# Mutating a minibinder against an Actinomycetota metal-binding protein

The target is a metal-binding protein from Actinomycetota, possibly a single domain of it.

Target sequence: MFIDLNDLALRGGERHQRVYSLDVAPVVLGGAGYQVLVPDGVKVAVNRVAGGFLLDVSLDARVYGPCARCLQEAVLEVHAEQQEFAATAKGGWEGTELSEFIEELVADISAITREALVLALPAQIVCAPECKGLCPRCGHDLNVGCCACGPEGIDERWGVLKDLRLGDDVAP

Starting binder sequence: GEELKREYAEFLDEKFEKYVKEIPPEEAERLRRKYEGKREVFLEINPDDEEALEQFAEFILNMLEKYHKRYARQ

Folding the sequences together gives this model.
């Protein structure tokens, strides 16, 4: 999805605003893929300012995929915003590279939207803040109960070691 | 005027140098390129156009804050 900023014919101080329907490709976080839905579309506001155009891109997204802790499905609702600037030709062709998403005053709205979303997402998506995750030894879902791995085996081994030290061990 | 422009540039440089040290090197390099390009445009703004100075400084600051919030090591 591209917008040619010159085709908007904005005069100084004028504003153009439109909602665009965009398909956002899945995002990868921590090696897992997450589907993205943008039900209300992407709002793009273009303001003619001194020296160029100021773009404001905003969206509300639903992001679906595996919980980073327990691998059950997680859903995150996130609001994302991004500003970009494009200089008019006054700086020459180099001025149009002030945003990696805007070239020759043509803005890649899909790329800006993806950047906005990536910057707004947490490092990990979880199903609930209190998610206990999986047991690292056996993979049991700790949200549904305790696993059989654990304290008895460890406690018994520690008990044997303590008996060796306390029974007839040499004191330090 | 020139004083306001200098004050904004110094403030932004200070924020940038702090934030770039607090994020992973790969993202710091990307942020450095983004900052340097925009800083050059800022330096070309007419110092008497104080509204443009403030608007562009805020734009740069917002960018720095977003990248720092996303990538800062906790």
């Amino acid at each position: 999805m591209f917008i040619d900023l010159n085709d908007l014919a904005l005069r100084g101080g004028e504003r153009h605003q439109r909602v665009y329907s965009l398909d956002v490709a899945p995002v990868v976080l921590g090696g897992a893929g997450y589907q993205v839905l943008v039900p209300d579309g992407v709002k793009v506001a273009v303001n003619r300012v001194a020296g160029g155009f100021l773009l404001d891109v905003s969206l509300d997204a639903r992001v679906y995929g595996p919980c980073a802790r327990c691998l059950q499905e997680a859903v995150l609702e996130v609001h994302a915003e991004q500003q970009e600037f494009a200089a008019t030709a006054k700086g020459g062709w180099e001025g149009t590279e002030l945003s990696e998403f805007i070239e020759e005053l043509v803005a890649d709205i899909s790329a800006i939207t993806r950047e906005a979303l990536v910057l707004a997402l947490p490092a990990q998506i979880v199903c609930a803040p209190e998610c206990k995750g999986l047991c690292p030894r056996c993979g049991h879902d700790l949200n549904v109960g305790c696993c059989a791995c654990g304290p008895e085996g460890i406690d018994e081994r520690w008990g044997v070691l303590k008996d060796l030290r306390l029974g007839d061990d040499v004191a330090p | 005027g020139e004083e306001l422009k200098r004050e904004y540039a110094e403030f932004l440089d200070e924020k940038f140098e702090k934030y770039v040290k607090e994020i992973p090197p790969e993202e710091a390099e990307r942020l450095r390129r983004k900052y340097e390009g925009k800083r050059e445009v800022f330096l070309e703004i007419n110092p008497d156009d104080e509204e443009a100075l403030e608007q562009f400084a805020e734009f740069i600051l917002n960018m720095l804050e977003k990248y720092h919030k996303r990538y800062a090591r906790q």

All structures and binding outcomes described here were computed, not measured.

Variant 1. Lys38Tyr + Ile45Leu changed the binder's second helix and the following loop. Lys38 had hydrogen-bonded to the backbone of target Leu98, while Ile45 had no steady contact. Computed binding went up, and this variant became the parent. Tyr38 packed against target Phe85 and Leu98, Leu45 grazed target Ala50, and binder Asn62 lost its hydrogen bond to target Gln83. An aromatic ring plausibly suits this hydrophobic patch better than lysine, although neither mutation was tested alone.

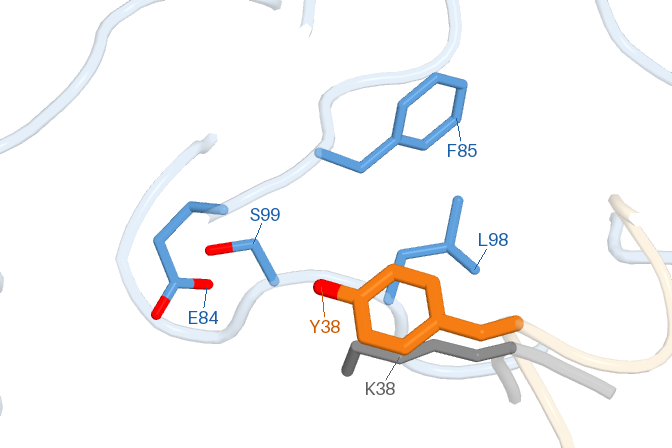
Lys38Tyr, with the old side chain in gray, the new one in orange, and target Glu84, Phe85, Leu98 and Ser99 in blue. These views use one predicted model apiece and draw its polar contacts as dashes; the discussion ignores those that don't recur across predictions.

Variant 2. Glu44Ile + Phe59Leu replaced a second-helix residue resting on target Trp93 and a third-helix ring lying across target Leu54, Gln83, Glu84 and Phe85. The variant ranked far worse than the parent and was dropped. Ile44 still met Trp93, but Leu59 reached only Gln83, and binder Lys34 lost its salt bridge to target Glu100. Leucine probably covers too little of this surface.

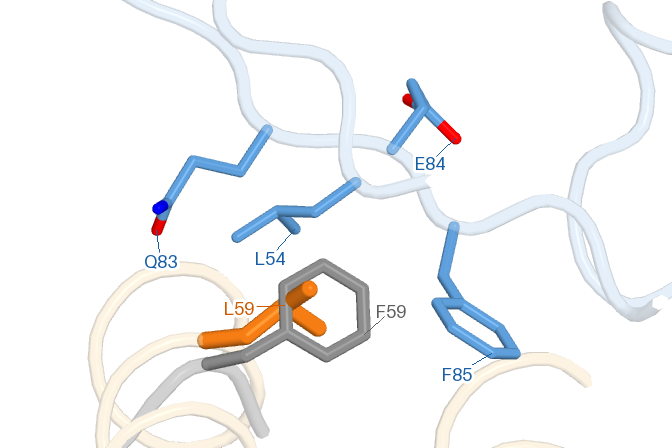
Phe59Leu beside target Leu54, Gln83, Glu84 and Phe85.

Variant 3. Ile23Met + Glu44Ser altered a loop residue with no steady target contact and the glutamate against target Trp93. It scored above the parent and replaced it. Met23 stayed out of contact, and Ser44 still touched Trp93. Binder Tyr67 gained a hydrogen bond to target Gln82 and packing against Glu115, while binder Lys66 lost its bond to Gln82 and Tyr71 loosened from target Leu119. Removing a negative charge near an acidic target may have helped, but the contacts give no clear explanation.

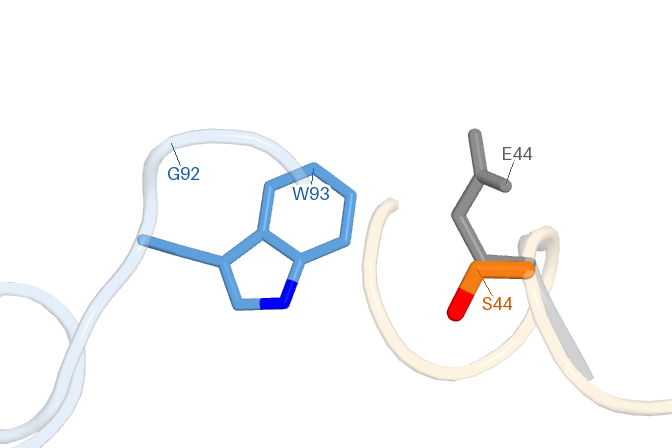
Glu44Ser beside target Gly92 and Trp93.

Variant 4. Glu14Arg + Glu22Gln changed first-helix residues that had no steady contact with the target. Computed binding stayed about level, so the parent was kept. Neither new residue engaged the target, which suggests that charge matters little this far from the interface.

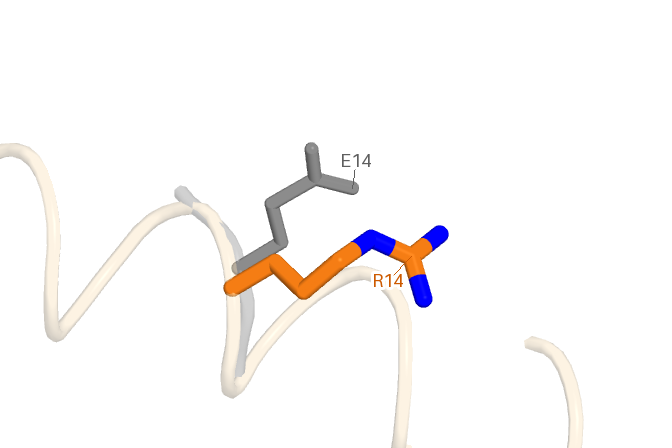
Glu14Arg, with no target residue close enough to draw.

Variant 5. Tyr8Lys + Lys34Arg paired a first-helix position outside the interface with the second-helix lysine bridging to target Glu100. The variant ranked about even with the parent and was not adopted. Lys8 made no steady contact, while Arg34 formed salt bridges to both Glu100 and Glu84. Arginine can span neighboring carboxylates, but exposed salt bridges compete with water, so the addition may have been worth little.

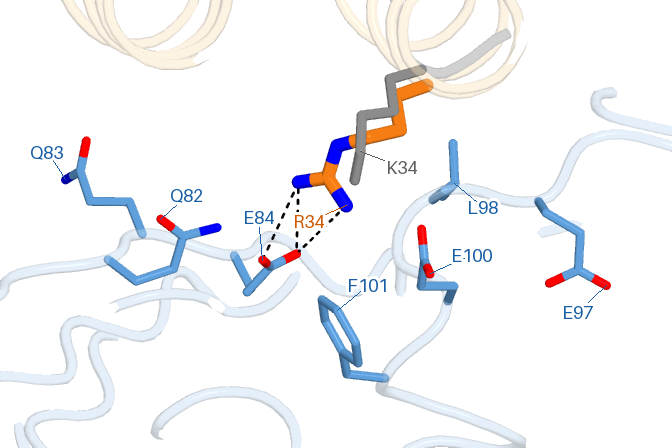
Lys34Arg among target residues including Glu84, Leu98, Glu100 and Phe101.

Variant 6. In Lys5Arg + Glu40Ala, the first-helix lysine had no steady partner, and the second-helix glutamate had packed on target Trp93. The two designs scored about the same, and the parent stayed. Arg5 remained out of contact and Ala40 only brushed Trp93, so the packing at position 40 appeared dispensable.

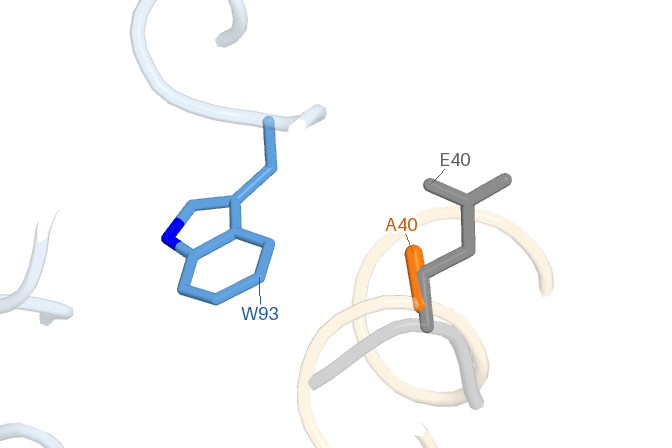
Glu40Ala beside target Trp93.

Variant 7. Phe59Met + Arg70Val changed two third-helix residues. Phe59 had covered target Leu54 and Gln83 through Phe85, while Arg70 had hydrogen-bonded to the backbone of target Val118 and packed on Leu119. Computed binding went down sharply, and the variant was discarded. Met59 lost Glu84, and Val70 kept Leu119 but could not supply the hydrogen bond. The binder's Lys34 salt bridge also disappeared. New hydrogen bonds from binder Tyr38 to the target's Phe85 backbone and from Lys66 to target Gln82 evidently did not compensate. Either mutation could have been responsible.

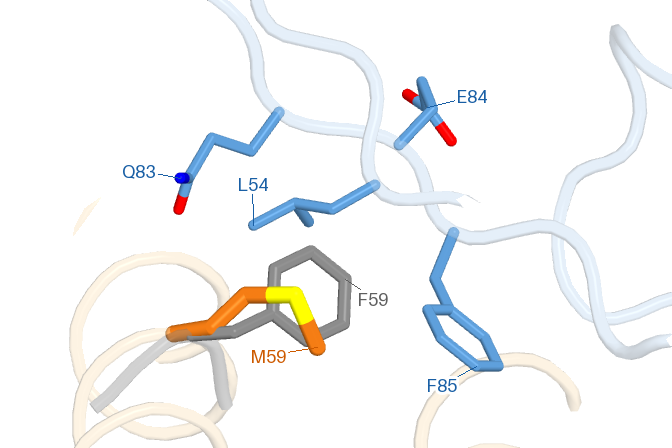
Phe59Met beside target Leu54, Gln83, Glu84 and Phe85.

Variant 8. Phe59Tyr + Lys66Asn added a hydroxyl to that same ring and shortened a third-helix lysine, which had bonded to the backbone of target Glu81 and lain against Leu119. This pair scored far below the parent and was rejected. The binder could not be placed reliably, leaving no new contacts to interpret. A poorly accommodated hydroxyl and asparagine's shorter reach are both possible causes.

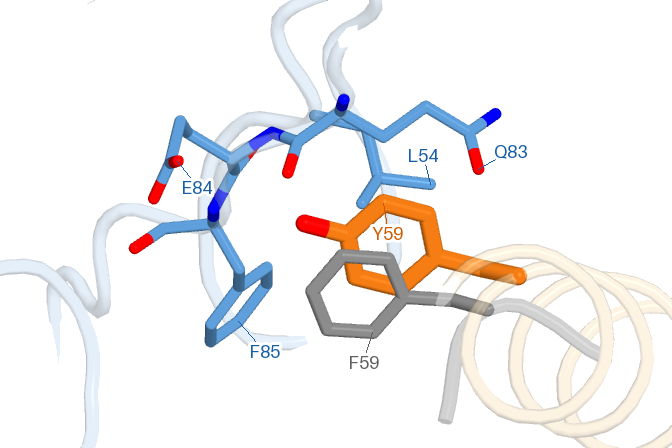
Phe59Tyr with target Leu54, Gln83, Glu84 and Phe85.

Variant 9. Tyr38Phe + Phe56Lys changed two rings that packed on target Phe85, from the second and third helices respectively. Tyr38 also rested on target Leu98 and hydrogen-bonded to its backbone. The variant ranked much worse, leaving the parent in place. The binder shifted, with Phe38 now on target Leu54, Gln83 and Glu84, and Lys56 grazing Leu54 and Gln83. Binder Val41 left target Trp93 and Leu98, and the Lys34 salt bridge broke. Losing the hydroxyl, putting a charge on a hydrophobic patch, or both may have unseated the binder.

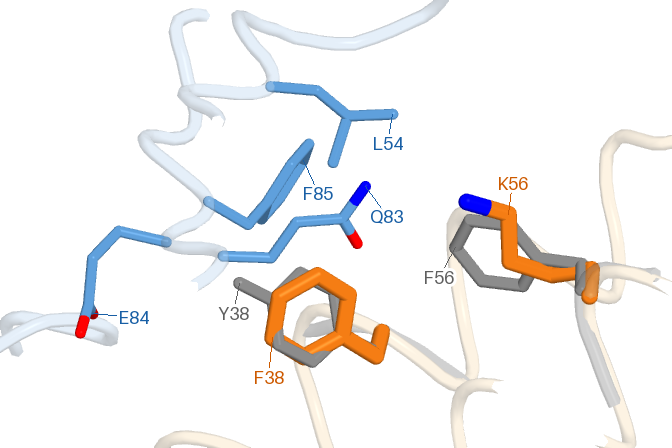
Tyr38Phe + Phe56Lys near target Leu54, Gln83, Glu84 and Phe85, with the old binder laid onto the new pose.

Variant 10. Arg30Lys + Gly37Asp both lay in the second helix, where Arg30 had formed salt bridges to target Glu100 and Glu115, and Gly37 had just touched target Leu98. Computed binding fell steeply, and the pair was set aside. Lys30 held no steady contact, and Asp37 pressed against Leu98. Binder Tyr67 lost its bond to target Gln82 and its packing on Glu115, although Asn62 regained target Gln83. Lysine may lack the reach and geometry to join both glutamates, and a carboxylate is a poor partner for leucine.

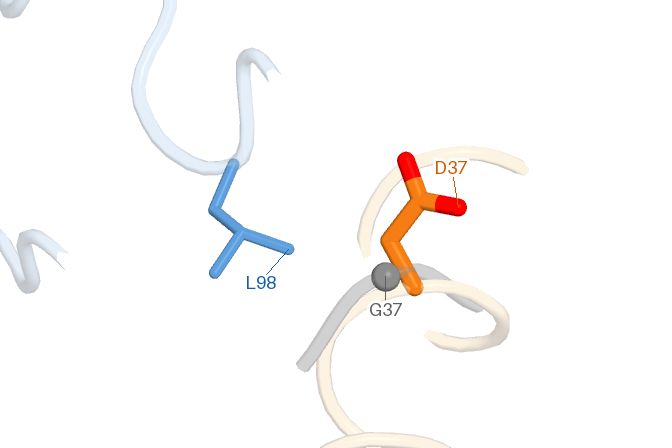
Gly37Asp beside target Leu98.

Variant 11. Phe59Leu + Tyr71Trp again replaced the ring over target Leu54 and Gln83 through Phe85, along with a third-helix tyrosine that skimmed target Val118 and Leu119. It ranked worse than the parent and was not kept. Trp71 packed on Val118, but Leu59 held only Leu54 and Gln83. Binder Tyr38 switched its backbone hydrogen bond from target Leu98 to Phe85, Lys66 gained target Gln82, and Lys34 lost target Glu100. The drop was milder than in variant 2, but both the parent and the accompanying mutation differed, so tryptophan cannot be credited.

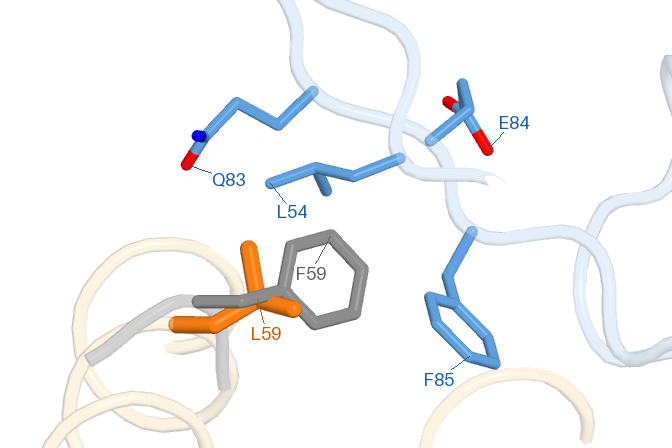
Phe59Leu next to target Leu54, Gln83, Glu84 and Phe85.

Variant 12. Leu45Val + Tyr71Arg changed the loop leucine, by now packed on target Ala50, and the tyrosine at the edge of target Val118 and Leu119. The parent stayed, as the variant scored far below it. No dependable binding pose emerged. Valine's shorter reach or arginine's charge beside hydrophobic residues could have mattered, but such modest original contacts do not readily explain so large a loss.

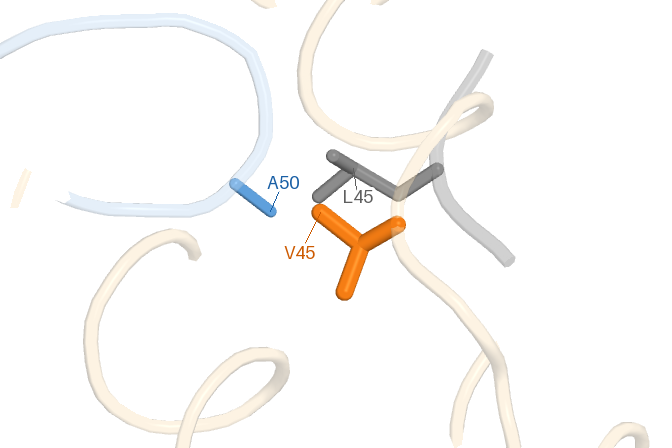
Leu45Val with target Ala50.

Variant 13. Glu40Gly + Lys66Tyr removed the side chain against target Trp93 and replaced the lysine that reached the target's Glu81 backbone and Leu119. Computed binding went far down, and the variant was dropped. The binder's placement was again uncertain. A rigid ring may be unable to follow lysine's path, while glycine can weaken a helix.

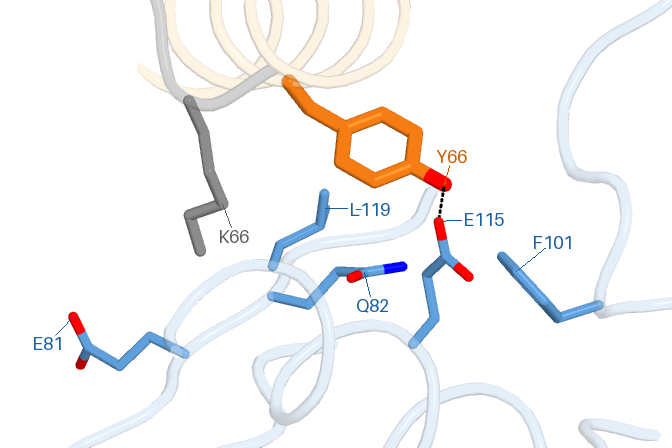
Lys66Tyr with target Glu81, Gln82, Phe101, Glu115 and Leu119.

Variant 14. Phe56Trp + Asn62Phe enlarged two third-helix residues, the first packed on target Phe85 and the second only lightly touching target Gln83. This variant ranked far worse and was rejected. Trp56 still met Phe85, but Phe62 found no steady partner. Binder Lys66 gained a bond to target Gln82, while Lys34 lost target Glu100. The added bulk may have disturbed how the helices sat, though the contacts do not settle it.

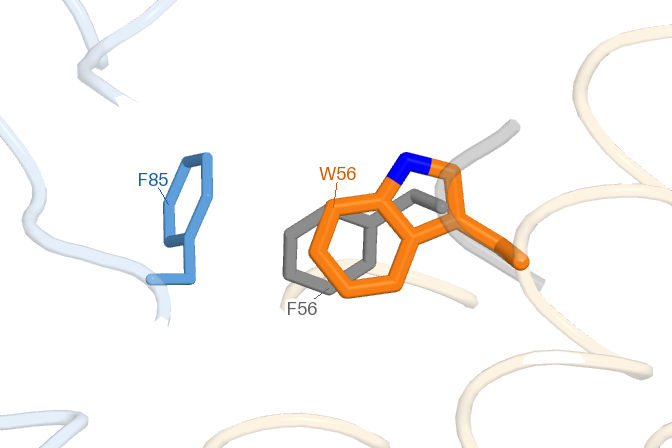
Phe56Trp beside target Phe85.

Variant 15. Lys34Arg + Glu40Gly revisited the binder's salt bridge to target Glu100 and its packing on target Trp93. Computed binding was essentially unchanged, and the parent was retained. Arg34 again paired with Glu84 and Glu100, while Gly40 made only faint contact with Trp93. Since glycine was tolerated here, Lys66Tyr is the likelier cause of the loss in variant 13.

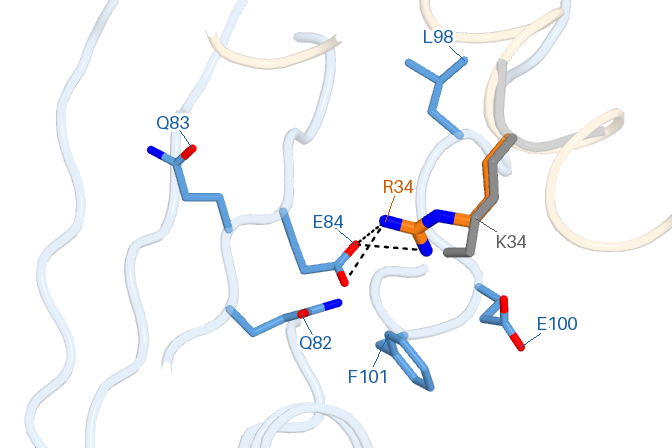
Lys34Arg among target residues including Gln82, Glu84, Leu98 and Glu100.

The best design was variant 3, carrying Ile23Met + Lys38Tyr + Glu44Ser + Ile45Leu. It ranked far better than the start, with a confidently predicted interface.

Final binder sequence: GEELKREYAEFLDEKFEKYVKEMPPEEAERLRRKYEGYREVFLSLNPDDEEALEQFAEFILNMLEKYHKRYARQ

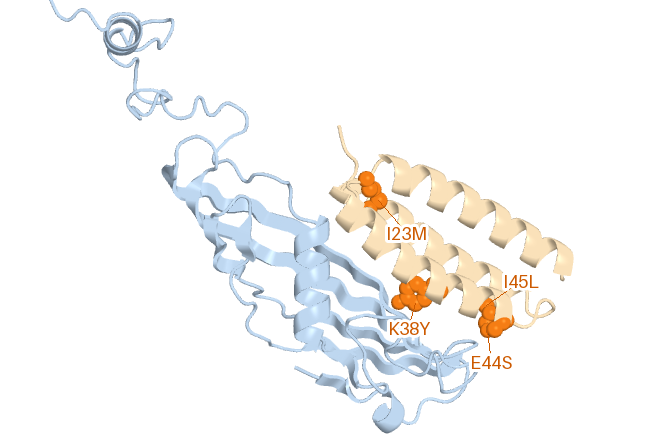
The final complex, with the target in pale blue, the binder in pale orange, and side chains that differ from the start as orange spheres.

The predictions favor a binder that covers the target's Leu54, Phe85 and Leu98 with hydrophobic side chains: Tyr38, Val41, Phe56 and Phe59. Every variant replacing Phe59 ranked worse, although each carried a second mutation. At the margin, the models favor keeping binder Leu45 against target Ala50 and Ser44 against Trp93, while position 40 tolerated small residues.

The target's Glu100 and Glu115 appear to want positive partners, with arginine at binder position 30 and lysine or arginine at 34. Around target Glu81, Gln82, Val118 and Leu119, the models favor binder Lys66, Tyr67 and Arg70, which combine nonpolar packing with hydrogen-bonding tips.

With the caution that mutations came in pairs, the predictions argue against replacing Lys66, shortening Arg30 or Arg70, adding bulk at binder positions 56 and 62, and placing charges at 37, 56 or 71 beside hydrophobic target residues. The first-helix mutations tried offered no predicted gain.